The target is replication factor A protein 3 from the rust fungi (Pucciniales), a subunit of the complex that binds single-stranded DNA. The sequence may cover only one domain.

Target: MDAPTPRINSSMLPNYIGRVVRISGKLISLQTEAVIESTDGGQITVIVAPNSLIGSDTFLEIIGKVESDNTIREMDTCNFGENYDLQLAQAVVEITNNPMFVSKQHPCFDLS

The site spans a sheet bearing Val20, Ile47, Lys65, Glu67, Arg73 and Met75, a loop at Pro50, and the N-terminal stretch around Asp2 and Ala3. The binder is a nanobody, numbered sequentially along its chain.

Starting binder: QVQLVESGGGLVQSGDSLRLSCTASGRSSNFDVMGWYRQAPGKRRELVADIAGDDSTAYADSVKGRFTISRDNTKDTVYLQMNSLKPEDTAVYYCNAAVRSDGETYWGKGTQVTVSS

Predicted starting complex, target first:
């Protein structure tokens, strides 16, 4: 019933409006809203949920609903500490969204 | 399976009000976010308004102050009160519902809203 949540970056947001996605990035600022730098270098505004864990670490992954071409609403957050490789995370985004590799039969492209 | 059924669309004149409703069936009230998107011919689908489980709301700039999103106590039905309608509000309005664990969101079939001058 539940589908895997796609991992995307900031440049893909316009194609995912209304969908739930995973975005890895670096925390840039945290005010009423958060701003993160996505794996492609683009900035995303995050509408912060009550009791959010954003702010603990520099690097994080947000599960959120895409509301516009630059904004997501946080639904959940995983903090990754200070030693996360955004370049590798970007490669995962590119691989898992390449039509040649996107298949129900081959879950070997999971990020771990 | 979840089905979202919209109602309340129609043809109205500029300045009129409409109230859309959307009811989820086939699932209990565990949606994390419900809301409304719209699509005019030749345009991309855009957020109109949504509401989260903590009742926090978001609105498109073009509708702020005119539209109000709400939902009932069971959280299976969401409403969009549309006041001071303008011809540029003409679109198909789609209900959307999401849970954090599901990468596919749920969409209604849409309800047409047409605002004549």
């Amino acid at each position: 019933m539940d589908a895997p949540t796609p991992r995307i970056n900031s440049s893909m947001l316009p194609n995912y409006i209304g969908r739930v996605v995973r975005i890895s990035g670096k925390l840039i600022s945290l005010q009423t809203e958060a701003v993160i730098e996505s794996t492609d270098g683009g900035q995303i505004t995050v509408i912060v949920a009550p009791n959010s864990l954003i702010g603990s670490d520099t690097f994080l992954e947000i599960i959120g609903k895409v509301e516009s071409d630059n904004t997501i609403r946080e639904m959940d957050t995983c903090n990754f500490g200070e030693n996360y490789d955004l370049q590798l995370a970007q490669a995962v985004v590119e691989i898992t969204n390449n039509p040649m590799f996107v298949s129900k039969q081959h879950p070997c492209f999971d990020l771990s | 399976q979840v089905q979202l059924v919209e109602s309340g669309g129609g043809l109205v004149q500029s300045g009129d009000s409409l109230r859309l409703s959307c009811t989820a069936s086939g699932r209990s009230s565990n949606f994390d976010v419900m809301g409304w998107y719209r699509q005019a011919p030749g345009k991309r689908r855009e957020l109109v308004a949504d509401i989260a489980g903590d009742d926090s709301t978001a609105y498109a700039d073009s509708v702020k102050g005119r539209f109000t999103i709400s939902r009932d106590n069971t959280k299976d039905t969401v409403y969009l009160q549309m006041n001071s309608l303008k011809p540029e509000d003409t679109a198909v309005y789609y209900c959307n519902a999401a849970v954090r664990s599901d990468g596919e969101t749920y969409w209604g079939k849409g309800t047409q809203v047409t605002v004549s001058s």

All structures and binding outcomes here are computed, and none is measured. Each variant mutates the best binder so far, called the reference, and is compared with it.

## Ser56Asn

Binder Ser56, in CDR2, hydrogen-bonds to target Arg73. As a result of Ser56Asn, predicted affinity increases, and this variant becomes the reference. Asn56 keeps that bond, adds a backbone hydrogen bond to Arg73 and takes over from binder Asp54 in touching target Pro50. The longer amide probably bridges these residues better.

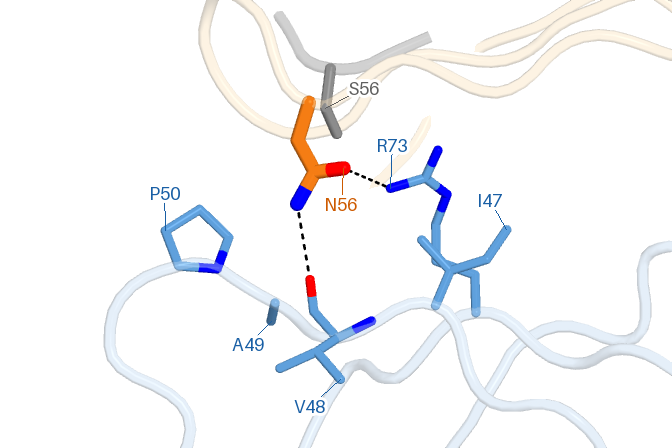
Ser56Asn near target Pro50 and Arg73, with the old side chain gray, the new one orange and target residues blue. In every panel, a dashed line is a polar contact in that particular model; only those that persist from model to model count as bonds in the text.

## Arg27Ser, Asp50Asn, Asp102Glu

In the reference, Arg27 (CDR1) forms a salt bridge with target Asp2, and Asp50 (CDR2) forms one with target Arg73. Asp102 (CDR3) lies against target Asp2 and hydrogen-bonds to the Ala3 backbone. With these mutations, predicted association seems to deteriorate sharply. No reliable pose emerges, perhaps because two salt-bridging charges vanish together.

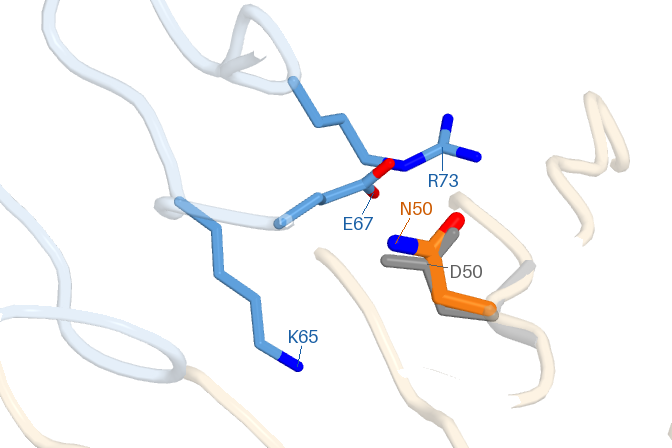
Asp50Asn overlaid on the reference pose, near target Lys65, Glu67 and Arg73.

## Asp50Glu, Asp102Gly, Gly103Asp

This variant lengthens the partner of target Arg73 and replaces two CDR3 residues that bond to target Ala3, with Gly103 doing so backbone to backbone. Its predicted affinity probably sinks far below the reference. The model cannot place it confidently, so keeping a negative charge at position 50 is not enough in this combination.

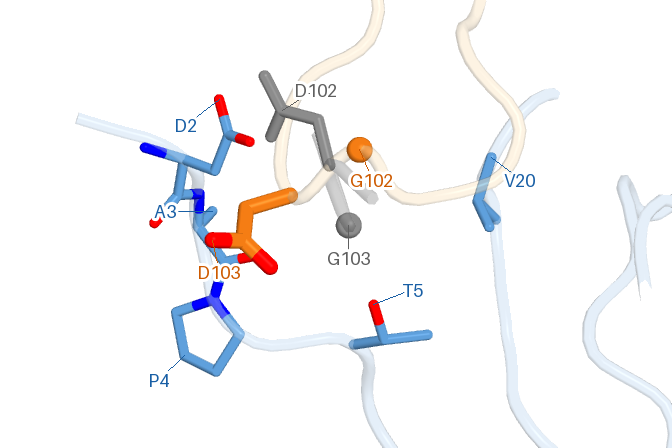
Asp102Gly and Gly103Asp overlaid on the reference pose, near target Asp2 and Ala3.

## Val33Trp

Binder Val33, in CDR1, rests against target Lys65, Arg73 and Met75. As a result of Val33Trp, computed affinity decreases steeply. No convincing complex forms, suggesting that the indole is too large for the space among these long side chains.

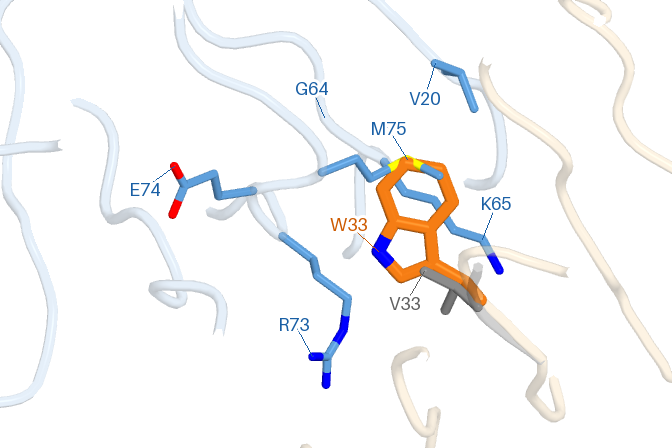
Val33Trp overlaid on the reference pose, among target Lys65, Arg73 and Met75.

## Ala58Val, Ser101Val, Gly103Val

Binder Ala58 (CDR2) grazes target Ile47, Glu67 and Arg73, while Ser101 and Gly103 (CDR3) hydrogen-bond to target Asp2 and Ala3. With three valines, modelled association seems to deteriorate. Val58 meets Ile47 and Glu67, but both CDR3 bonds disappear, which may outweigh the added packing.

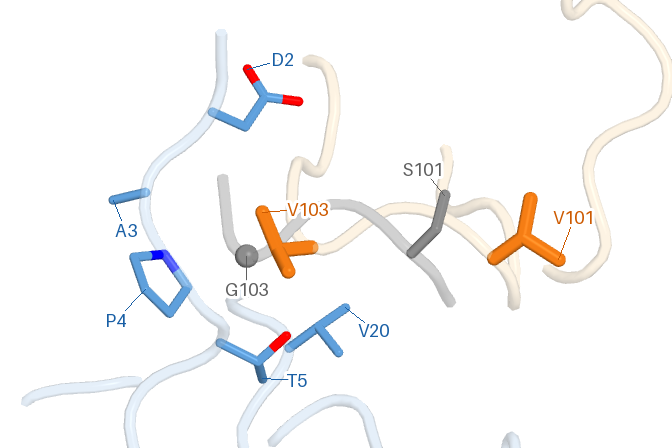
Ser101Val and Gly103Val near target Asp2, Ala3 and Thr5.

## Arg100Ala

Binder Arg100, in CDR3, leans on target Met75 and hydrogen-bonds to its backbone. The Arg100Ala variant's predicted affinity probably stays level with the reference, which is retained. Alanine still touches Met75, so the long charged side chain appears dispensable.

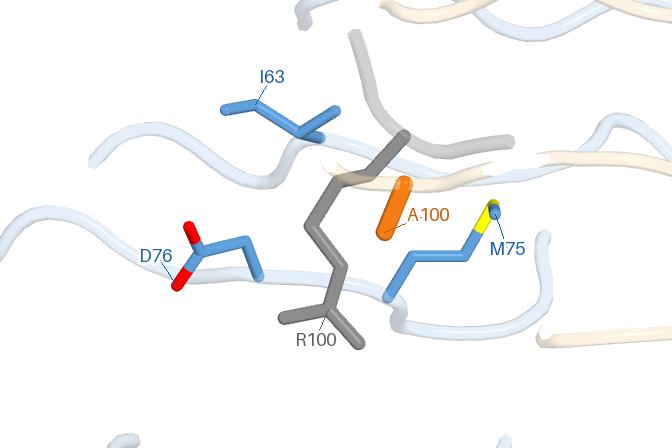
Arg100Ala beside target Ile63, Met75 and Asp76.

## Val99Leu, Arg100Tyr, Gly103Ile

In the binder's CDR3, Val99 skims target Val20 and Met75, Arg100 contacts Met75, and Gly103 pairs with Ala3. As a result of these mutations, predicted affinity decreases. The pose shifts, with Tyr100 against target Ala49 and Met75 and Ile103 against Ile63. Binder Val33 leaves Lys65 and Met75, so the added bulk may displace the nanobody.

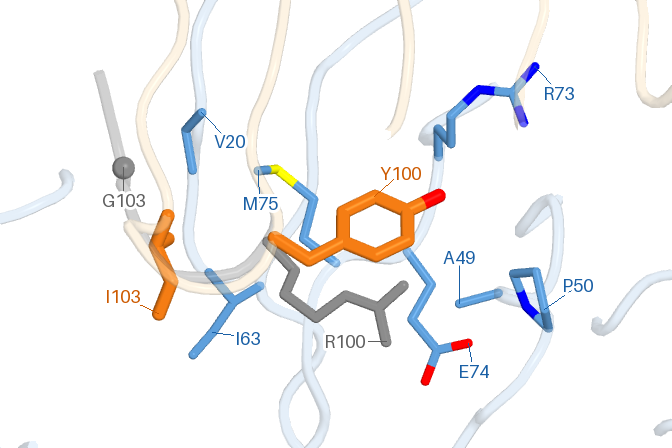
Arg100Tyr and Gly103Ile near target Ala49, Ile63 and Met75, with the old binder overlaid on the new pose.

## Asp102Asn

Binder Asp102 bonds to the target's Ala3 backbone but sits near the like charge of Asp2. With Asp102Asn, predicted association seems to hold, and the reference stands. Asn102 only brushes target Thr5, so relief from repulsion may offset the lost contacts.

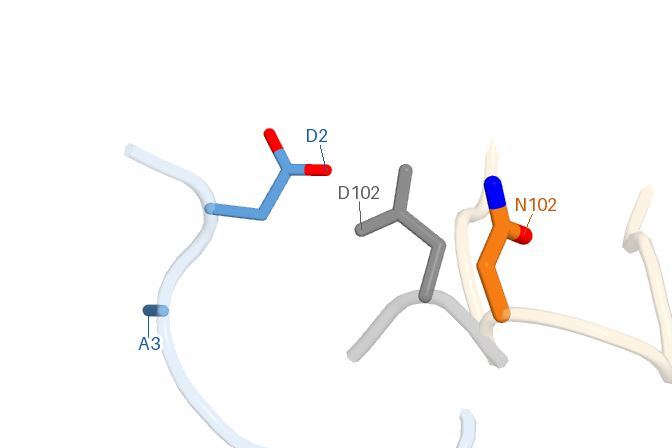
Asp102Asn near target Asp2 and Ala3.

## Arg27Tyr, Asn56Lys, Asn96Ser

Binder Arg27 pairs with target Asp2, Asn56 with Arg73, and Asn96 (CDR3) hydrogen-bonds to Lys65. This variant's predicted affinity probably sinks far below the reference. Its pose is unresolved. Lysine could repel Arg73, but all three polar contacts are disturbed at once.

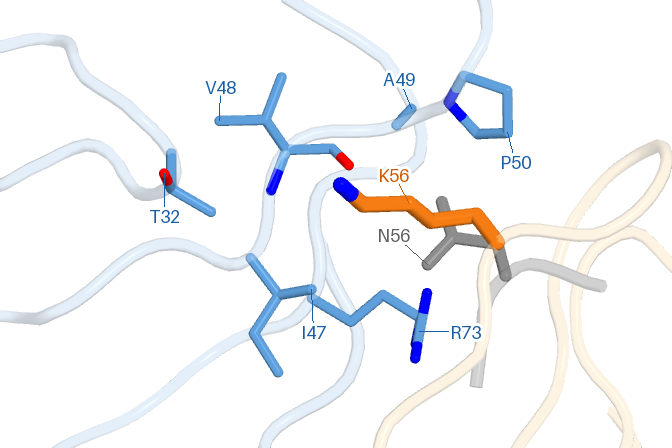
Asn56Lys near target Pro50 and Arg73.

## Asn56Tyr

Binder Asn56 touches target Pro50 and hydrogen-bonds to Arg73. As a result of Asn56Tyr, computed affinity decreases. Tyr56 contacts the target from Ile47 to Pro50 and bonds to its backbone, yet binder Ser101, Glu104 and Thr105 lose contacts. Accommodating the ring may loosen CDR3.

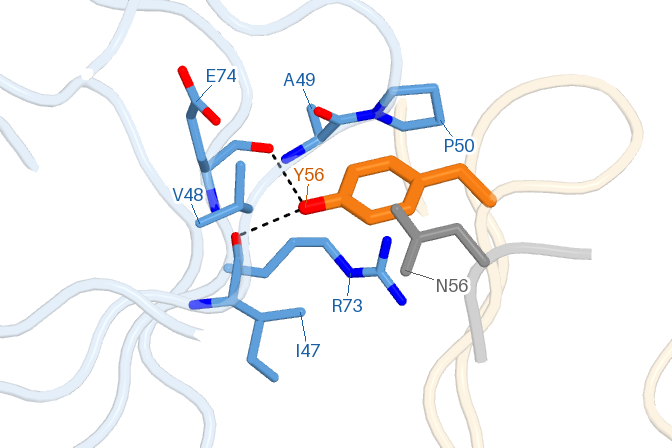
Asn56Tyr beside target Ile47, Ala49, Pro50 and Arg73.

## Ala58Asp, Ser101Lys, Asp102Arg

Binder Ala58 lies lightly against target Glu67, and Ser101 and Asp102 both meet target Asp2. With these charged substitutions, predicted association seems to deteriorate. Lys101 and Arg102 each form a salt bridge with Asp2, but Asp58 approaches the like charge of Glu67 and binder Gly103 releases Ala3. Either cost could outweigh the new bridges.

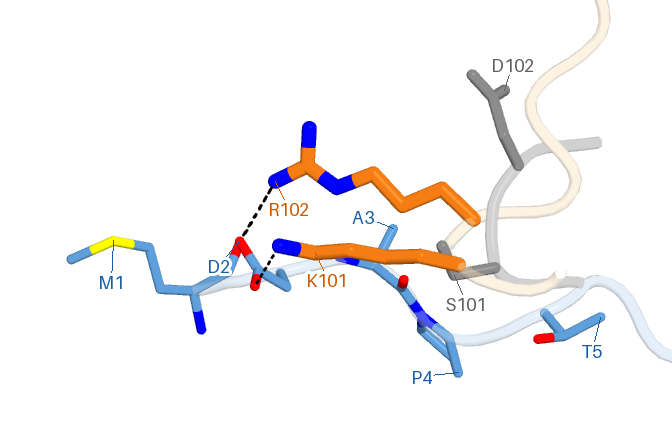
Ser101Lys and Asp102Arg near target Asp2 and Ala3, with the old binder overlaid on the new pose.

## Arg27Gly, Ala98Leu, Arg100Lys

Binder Arg27 bridges to target Asp2, Ala98 (CDR3) sits just off Val20, Lys65 and Met75, and Arg100 touches Met75. This variant's modelled affinity probably sinks far below the reference. No dependable pose is found. Since position 100 tolerates alanine, the lost bridge or crowding by Leu98 seems the likelier cause.

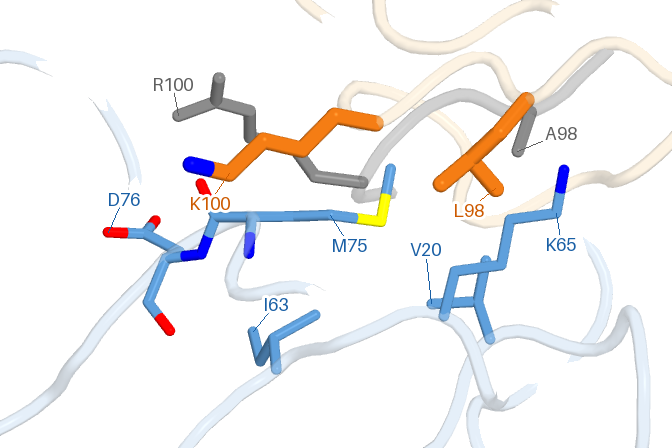
Ala98Leu and Arg100Lys overlaid on the reference pose, near target Val20, Lys65 and Met75.

## Ser101Ala, Asp102Tyr, Gly103Val

These three binder positions hydrogen-bond to target Asp2 and Ala3. As a result of the mutations, predicted affinity decreases. Ala101 has no stable partner, Tyr102 grazes target Val20, and Val103 rests on Pro4 and Thr5. Nonpolar contact apparently substitutes poorly for the original bonds.

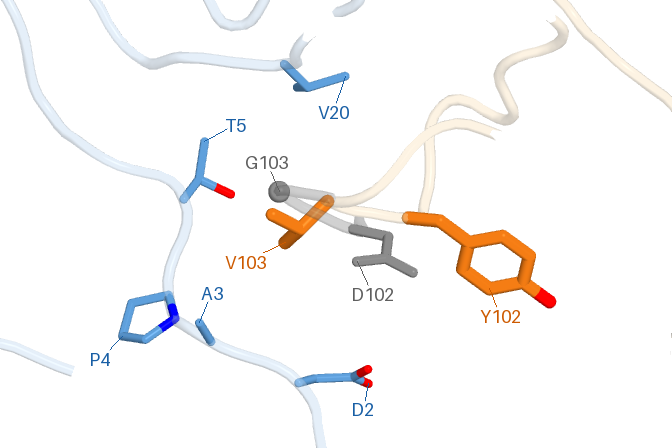
Asp102Tyr and Gly103Val near target Pro4, Thr5 and Val20.

## Asp32Asn, Ala58Leu, Asp102Asn

Binder Asp32 (CDR1) touches target Met75, Ala58 skims Ile47 and Glu67, and Asp102 adjoins Asp2. With these mutations, computed association seems to deteriorate. Asn32 keeps its contact and Leu58 presses on Ile47 and Glu67, but binder Ser101 and Gly103 lose their hydrogen bonds. Asp102Asn is neutral alone, which implicates the other mutations or the combination.

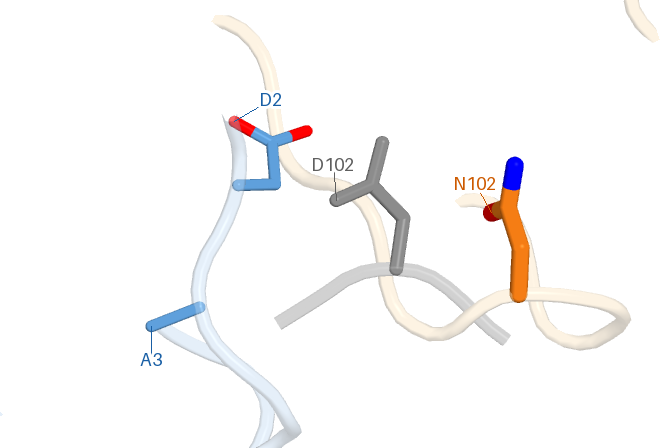
Asp102Asn beside target Asp2 and Ala3.

## Asp50Lys

Binder Asp50 forms a salt bridge with target Arg73 while lying close to acidic Glu67. The Asp50Lys variant's predicted affinity probably sinks far below the reference. The model finds no credible placement. Although lysine could pair with Glu67, it would also face target Lys65 and Arg73, which probably dominate here.

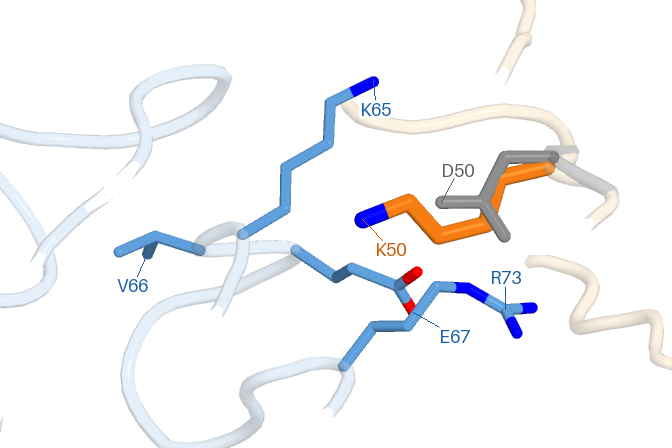
Asp50Lys overlaid on the reference pose, near target Lys65, Glu67 and Arg73.

## Val33Phe, Ser101Arg, Asp102Asn

Binder Val33 sits among target Lys65, Arg73 and Met75, while Ser101 and Asp102 engage Asp2. As a result of these mutations, predicted affinity decreases. Phe33 keeps the valine's partners and adds Val20, but Arg101 hardly reaches Asp2 and binder Gly103 parts from Ala3. A phenyl ring thus seems to fit, though its own effect is not isolated.

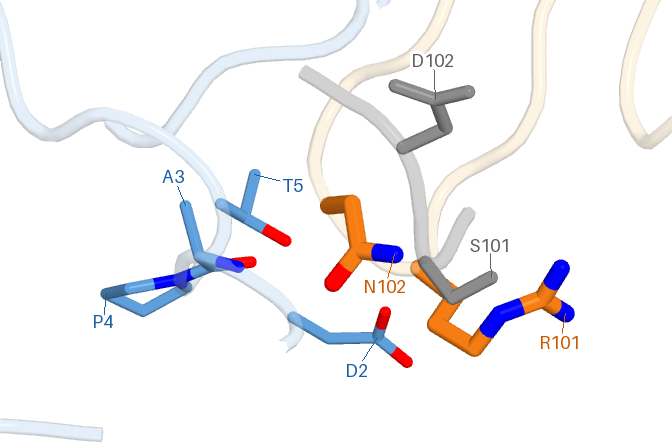
Ser101Arg and Asp102Asn near target Asp2 and Ala3, with the old binder overlaid on the new pose.

## Gly103Ile

Binder Gly103 makes a main-chain hydrogen bond with target Ala3. With Gly103Ile, modelled association seems to deteriorate. Ile103 touches target Thr5 instead, and binder Ser101 and Asp102 lose their bonds too. Glycine probably permits a close approach that side chains hinder, consistent with every replacement tried here.

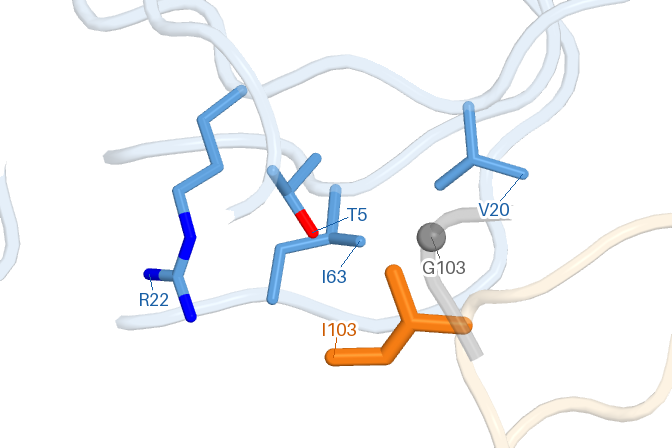
Gly103Ile near target Thr5 and Val20, with the old binder overlaid on the new pose.

## Asp32Phe, Asn56Tyr, Asp102Leu

Binder Asp32 contacts target Met75, Asn56 bonds to Arg73, and Asp102 bonds to Ala3. This variant's predicted affinity probably sinks far below the reference. No pose can be trusted. Asn56Tyr costs less alone, so the other hydrophobic substitutions likely add to the loss.

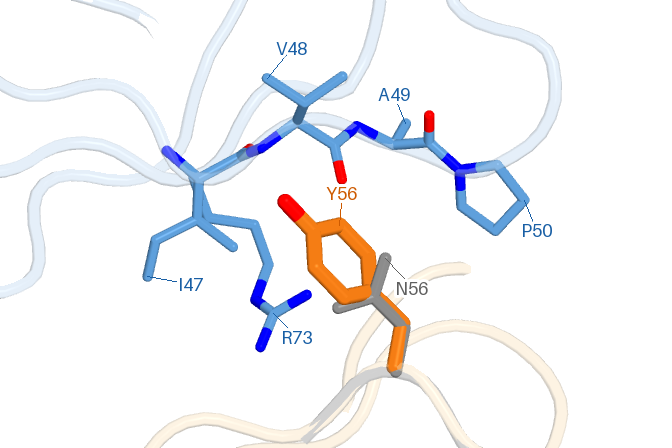
Asn56Tyr overlaid on the reference pose, near target Ile47, Pro50 and Arg73.

## Ala58Tyr, Arg100Ala, Thr105Gly

Binder Ala58 scarcely reaches target Ile47 and Glu67, and Arg100 contacts Met75. Thr105 (CDR3) bonds to the target's Gly18 backbone and touches Arg19. As a result of these mutations, predicted affinity increases, and this variant becomes the reference. Tyr58 lies against Ile47 and Glu67, Ala100 stays on Met75, and Gly105 keeps only faint contact. Binder Tyr37 and Asn96 gain hydrogen bonds to target Lys65 and Gly18, respectively.

Arg100Ala is neutral alone, so the ring at 58 or the room freed at 105 may help, but neither is isolated. Val58 and Leu58 touch the same target residues in less favored variants, so those contacts alone do not explain the gain.

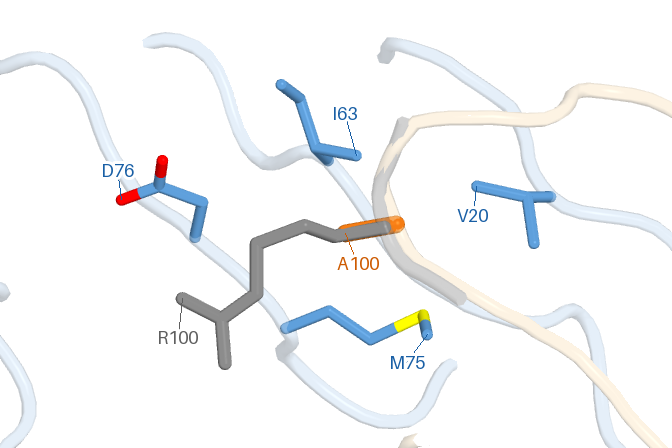
Arg100Ala near target Val20, Ile63 and Met75.

## The resulting design

The best design overall carries Ser56Asn, Ala58Tyr, Arg100Ala and Thr105Gly. Its predicted binding is far better than that of the starting binder, although the modelled interface is only moderately confident.

Final binder: QVQLVESGGGLVQSGDSLRLSCTASGRSSNFDVMGWYRQAPGKRRELVADIAGDDNTYYADSVKGRFTISRDNTKDTVYLQMNSLKPEDTAVYYCNAAVASDGEGYWGKGTQVTVSS

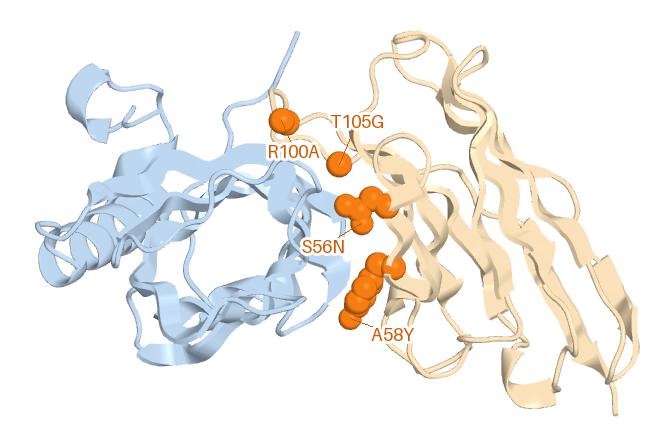
The final complex, with the target pale blue, the binder pale orange and side chains that differ from the start as orange spheres.

The predictions favor a binder that meets target Lys65 and Arg73 with an aspartate at position 50, a compact valine at 33 and an amide at 56, supported by hydrogen bonds from Tyr37 and Asn96. Along the target's N-terminus, they favor glycine at binder position 103 for backbone pairing with Ala3. Binder Arg27 also seems worth keeping opposite Asp2, though it is never mutated alone. Alanine suffices at 100 and asparagine is tolerated at 102, while Tyr58 and Gly105 are supported only in combination.

The predictions disfavor positive charge at binder position 50, tryptophan at 33, tyrosine at 56 and bulk at 103. Extra packing or salt bridges generally fail to help when they come at the expense of CDR3's hydrogen bonds to the target.